A phenylalanine sits between two glycines on a loop of our target, a CBM20 domain-containing protein from Verrucomicrobiota, and a 120-residue nanobody gathers around its ring. Every structure and binding effect described here comes from a prediction model, with nothing tested in a laboratory.

The target: MKKTTTKITKAASSSSRPAAARPARKAPAKKPAARTTSTKINATIDVGFGNTLYIRGEGPGLSWDRGLAMDCTADDQWTITISDAATPIVFKFLLNDTTWCAGNDYTVEPGGSTTVTPIF

The starting nanobody: QVQLQESGGGLVQAGGSLRLSCAASGSTFSITQMGWYRQAPGKEREFVAGIISRSKTYYADSVKGRFTISRDNDTVYLQMNSLKPEDTAVYYCAAIVIDRSLGNRRYDYWGQGTQVTVSS

Numbering runs sequentially along each chain, without an antibody scheme. The phenylalanine is target F49, contacted by nanobody Q33 in CDR1, I52 and Y58 in CDR2, and framework residues Y37 and F47. CDR3 reaches the neighboring target G50, T52 and L68 to D71. Each round mutates the best nanobody so far, called the parent.

We begin with M34F in CDR1, where the methionine only grazes target F49. The mutation is predicted to be damaging. The new ring gets no better hold, and nanobody Y37 loses its own contact with F49, perhaps because the added bulk disturbs nearby side chains.

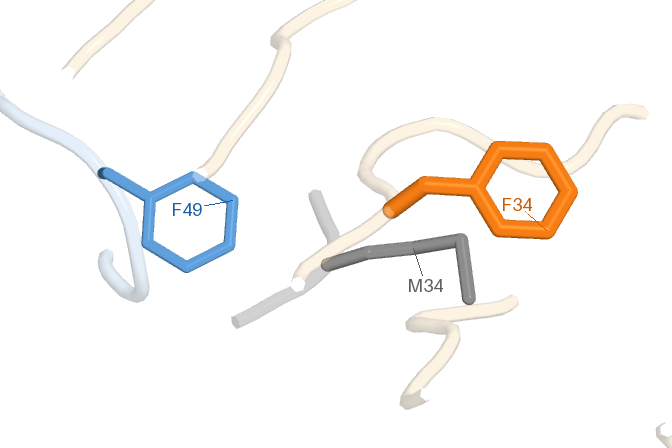
M34F beside target F49, with the old side chain in gray, the new one in orange and target residues in blue. Only one of the repeated predictions is pictured each time, with dashes for its possible hydrogen bonds; the text counts only contacts that most of the models share.

Round two tries T32Y, replacing a CDR1 threonine that rests against target C72. It underperforms in silico. The tyrosine keeps C72, reaches target W78 and hydrogen-bonds to the backbone of N51, but the pose shifts. Making room for the ring may cost more than those contacts return.

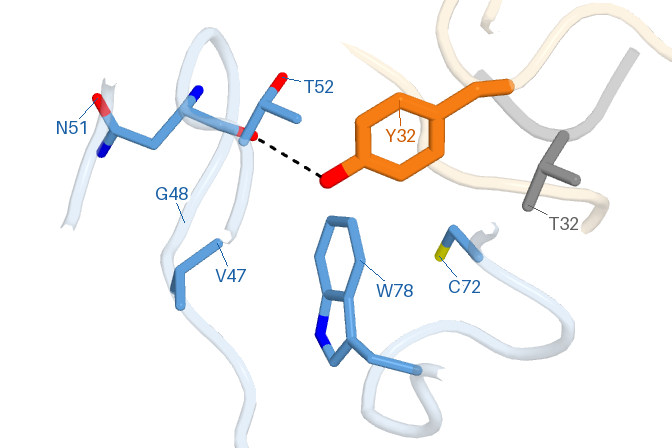
T32Y with target N51, C72 and W78.

Next comes D108Y, at a CDR3 aspartate with no steady target contact. The variant is predicted to bind far more weakly and has no reliable pose. The contacts don't explain why.

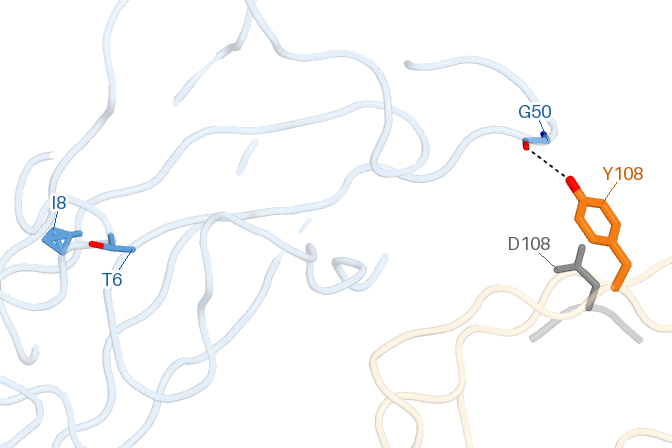
D108Y with target T6, I8 and G50.

Round four pairs S55H in CDR2 with Y107Q in CDR3, neither of which starts with a lasting target contact. The pair is predicted to be advantageous, and both mutations enter the parent. The new residues make no steady contact either, while nanobody R100 stops packing against target D71. The gain has no evident cause and can't be assigned to either mutation.

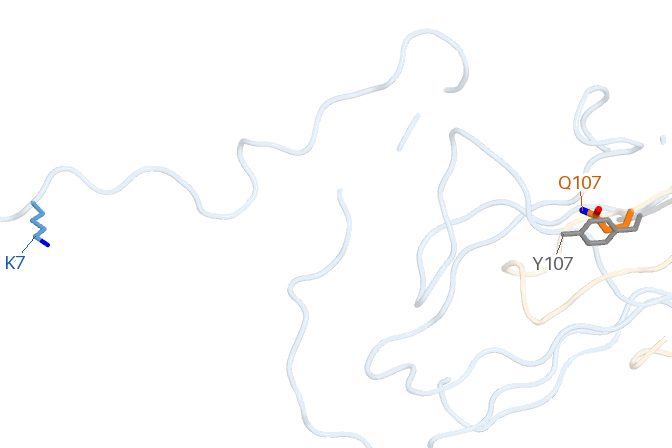
Y107Q with target K7.

R106E reverses the charge of a CDR3 arginine that hydrogen-bonds to target T52 and the backbone of G50. Predicted binding is much weaker, with no dependable pose. Arginine can donate hydrogen bonds to a backbone carbonyl at long reach, which the shorter, negative glutamate cannot, so losing the G50 bond is a plausible cause.

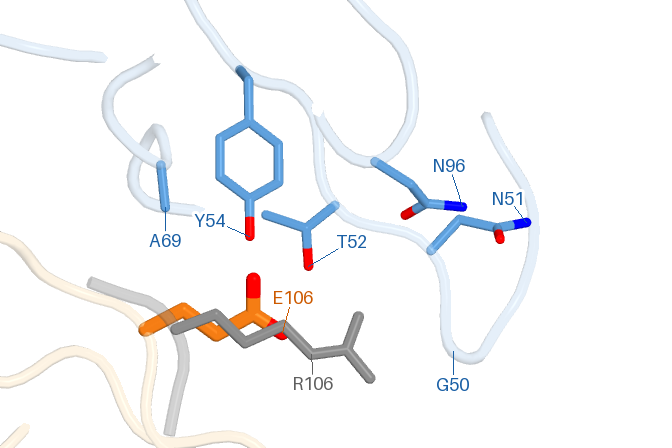
R106E laid onto the parent's pose, with target G50 and T52.

Round six combines R106Y with I52A, trimming the CDR2 isoleucine that lies against target F49 and D75. This variant underperforms badly in silico and fails to settle on the target. Alanine offers F49 little surface, and tyrosine may not reproduce the arginine's bonds, so either could be responsible.

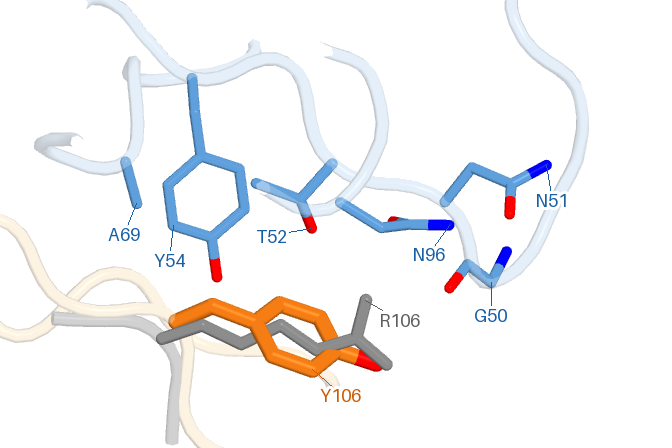
R106Y laid onto the parent's pose, with target G50, T52 and Y54.

R100I replaces a CDR3 arginine that forms a salt bridge with target D71. The variant outperforms the parent in silico and takes its place. The isoleucine has no steady contact, but nanobody R105 no longer sits near target R66, and relief of that repulsion may help. Nanobody Y37 and R106 also pick up target T9 and I8, respectively, though these lie in a flexible-looking N-terminal stretch and deserve caution.

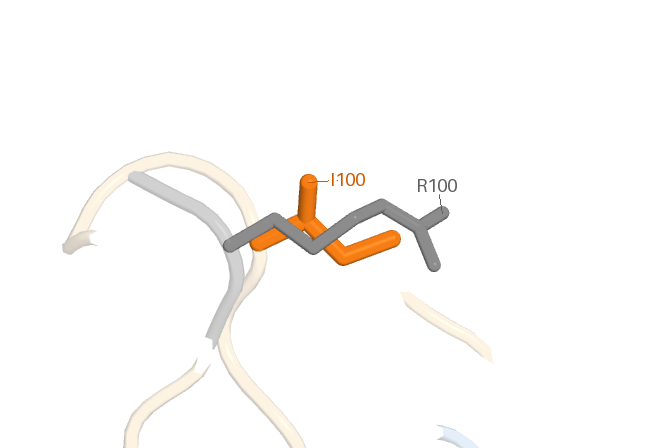
R100I, with the old nanobody laid onto the new pose and no target residue close enough to draw.

Round eight makes G35V in CDR1 and I51V in CDR2, at positions that only brush target F49. Together they are predicted to be severely damaging, and no convincing pose emerges. A branched side chain in place of glycine could crowd the space around F49, but the mutations aren't tested separately.

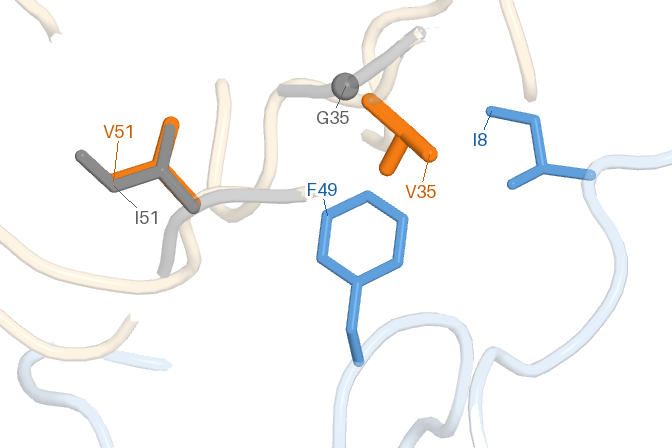
G35V and I51V laid onto the parent's pose, with target I8 and F49.

Then come I52L and R106I. The parent's I52 contacts target F49 and D75, while its R106 bonds to T52 and the backbones of G50 and I8. The pair is predicted to bind far more weakly, and its placement is uncertain. An isoleucine side chain cannot make the arginine's hydrogen bonds, which might be explanation enough, so we learn little about leucine.

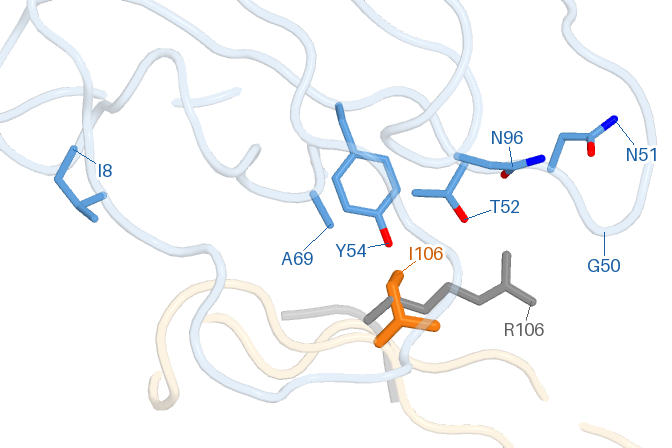
R106I with target I8, G50 and T52.

Round ten joins R106E to D108W. In this parent, D108 packs against target I8 and bonds to its backbone, alongside the arginine's bonds to I8, G50 and T52. The variant underperforms by a wide margin in silico. Glutamate bonds to target T52 and Y54, and tryptophan leans on G50, but the G50 backbone bond disappears, as do several contacts with I8 and T9. The new interactions apparently make a poor substitute.

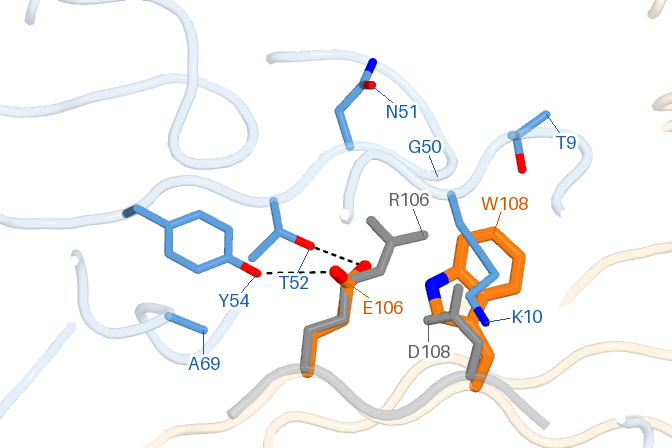
R106E and D108W with target G50, T52 and Y54.

I52Q and I96E change the isoleucine on target F49 and D75 and a CDR3 isoleucine that covers target G50 and I8. The combination is predicted to be highly damaging, leaving no trustworthy pose. Both put polar groups where hydrocarbon was packed, and burying them without partners would probably be costly.

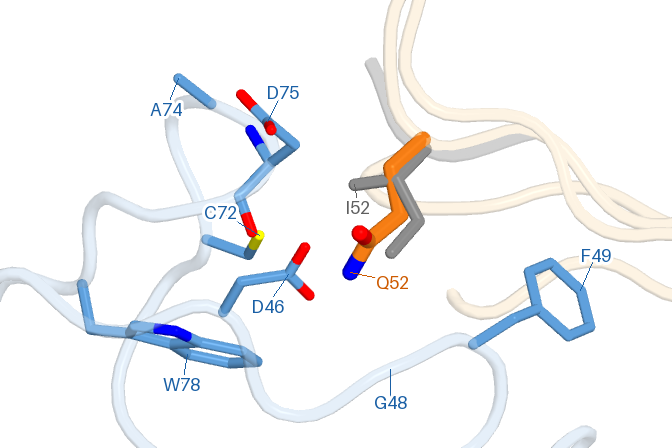
I52Q laid onto the parent's pose, with target F49 and D75.

Round twelve makes G103D and N104S in CDR3. The glycine skims target L68, while the asparagine packs against I80 and bonds to the backbone of A69 through both its side chain and its main chain. Predicted binding is weaker. Aspartate still only skims L68, serine keeps just the main-chain bond, and nanobody R105 is back near target R66. Serine may be too short, though the aspartate could share the blame.

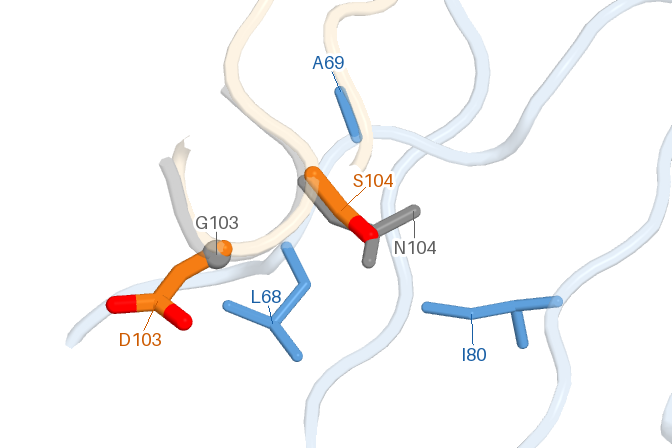
G103D and N104S with target L68, A69 and I80.

I51A and I52H alter adjacent CDR2 residues, the first glancing off target F49 and the second packed against F49 and D75. The variant falls far below the parent in silico. Alanine still barely meets F49, and histidine keeps only D75. A salt bridge gained between nanobody K56 and target D46 seems unable to offset the lost packing or any effect of shrinking I51.

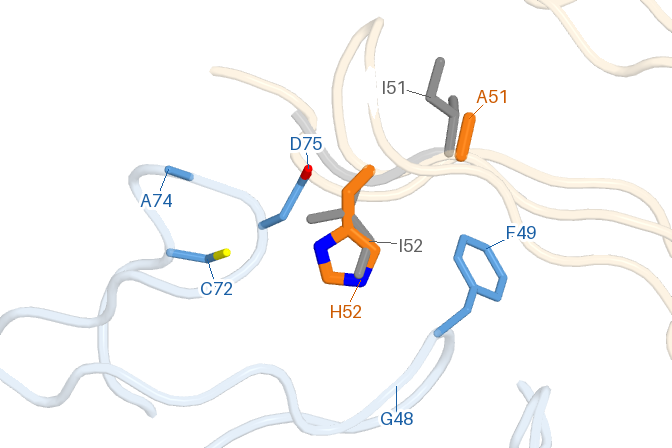
I51A and I52H with target F49 and D75.

Round fourteen pairs T32P, at the threonine on target C72, with Y58K. That CDR2 tyrosine hydrogen-bonds to target D46 and lies against G48 and F49. The pair is predicted to bind much more weakly, with no credible pose. Lysine might complement D46 but lacks the flat ring, and proline could distort CDR1.

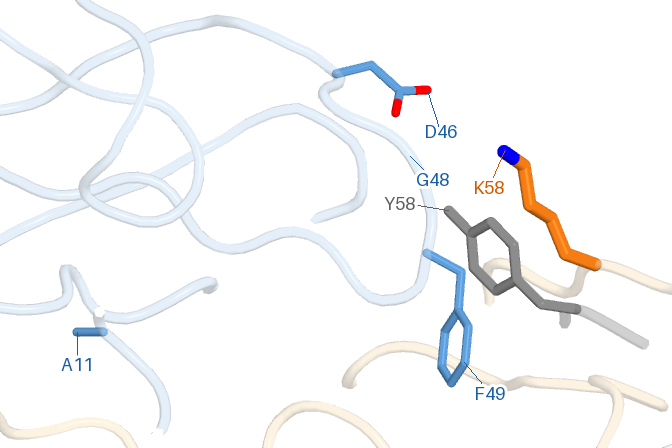
Y58K with target D46, G48 and F49.

Q33H changes the CDR1 glutamine that packs against target F49 and bonds to the backbones of G50 and N51. It is predicted to be damaging. Histidine keeps all these contacts and adds packing on G50, but in a different pose. The rigid ring may satisfy the same partners only by repositioning the nanobody.

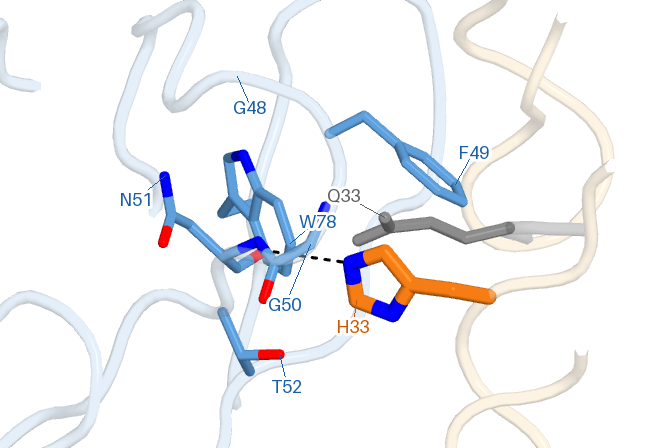
Q33H with target F49, G50 and N51.

Round sixteen brings S30R, at a CDR1 serine with no steady target contact, and I52M, at the isoleucine on target F49 and D75. The variant is predicted to bind more tightly and becomes the parent. Arginine forms a salt bridge with target D71, bonds to the backbone of C72 and packs against T73. Methionine keeps both of the isoleucine's partners, while nanobody S53 gains bonds to target A74 and D75, and R54 settles against A74. The wider interface probably helps, though neither mutation can claim the credit alone.

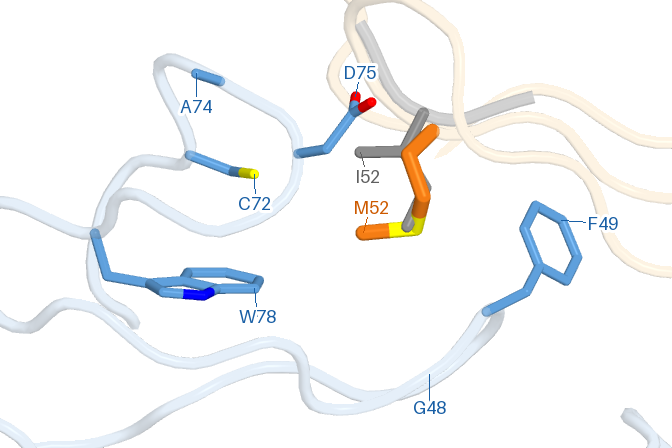
I52M with target F49, A74 and D75.

T32S and R106E follow, shortening the threonine on target C72 and replacing the arginine bonded to G50 and T52. The result is a large drop in predicted binding. Serine hardly reaches C72, and glutamate again trades target G50 for Y54. Nanobody F47 gains target A11, but the salt bridges from nanobody R30 and K56 vanish, suggesting that the disturbance spreads across the interface.

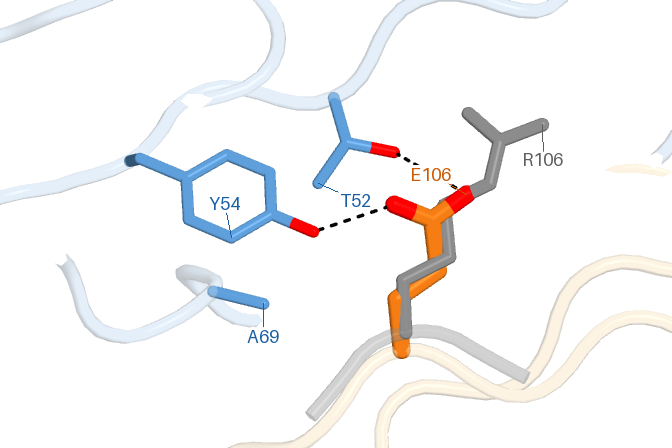
R106E with target T52, Y54 and A69, the old nanobody laid onto the new pose.

Round eighteen combines R106E, again removing the arginine on target G50 and T52, with Q107Y, at a glutamine without steady contacts. It underperforms heavily in silico. Glutamate bonds to target T52 and Y54 and forms a salt bridge with K7, while tyrosine rests on K2. The missing G50 bond remains a likely culprit, and nanobody R54 also lets go of target A74.

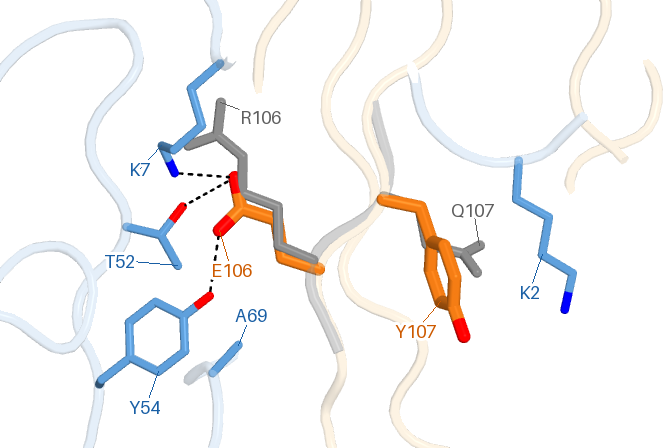
R106E and Q107Y with target K2, K7, T52 and Y54, the old nanobody laid onto the new pose.

The best design is the one from round sixteen, carrying S30R, I52M, S55H, R100I and Y107Q. It far outperforms the starting nanobody in silico, and its interface is modelled with confidence.

Its sequence: QVQLQESGGGLVQAGGSLRLSCAASGSTFRITQMGWYRQAPGKEREFVAGIMSRHKTYYADSVKGRFTISRDNDTVYLQMNSLKPEDTAVYYCAAIVIDISLGNRRQDYWGQGTQVTVSS

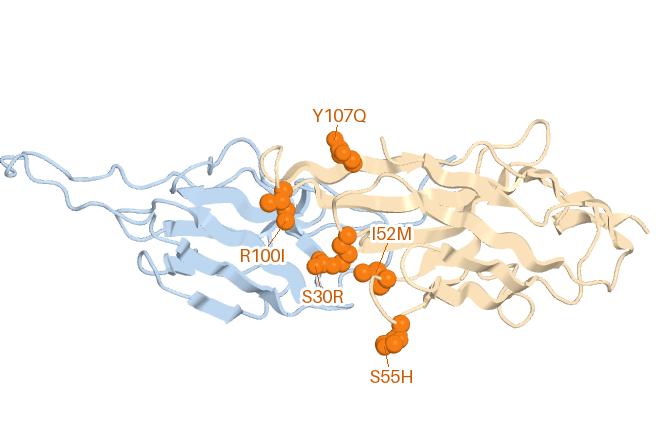
The final complex, with the target in pale blue, the nanobody in pale orange and side chains that differ from the start as orange spheres.

For this target, the predictions favor a snug, largely hydrophobic surround for F49, built from nanobody Y37, F47, Y58 and methionine or isoleucine at 52, with I96 covering target G50. The loop's backbone suits long hydrogen-bond donors, namely glutamine at nanobody position 33 and arginine at 106. Every variant lacking that arginine fares far worse in silico, although only glutamate is tried alone.

Around the edges, the favored design uses nanobody N104 for target A69, T32 for C72, K56 for D46 and R30 for D71, with CDR2 bonding along target A74 and D75. A salt bridge from nanobody position 100 appears dispensable. The predictions argue against bulky rings at nanobody positions 32, 34 and 108 and, less directly, against polar residues at 52 and 96. They also discourage adding contacts at the expense of the pose or the backbone bond to target G50.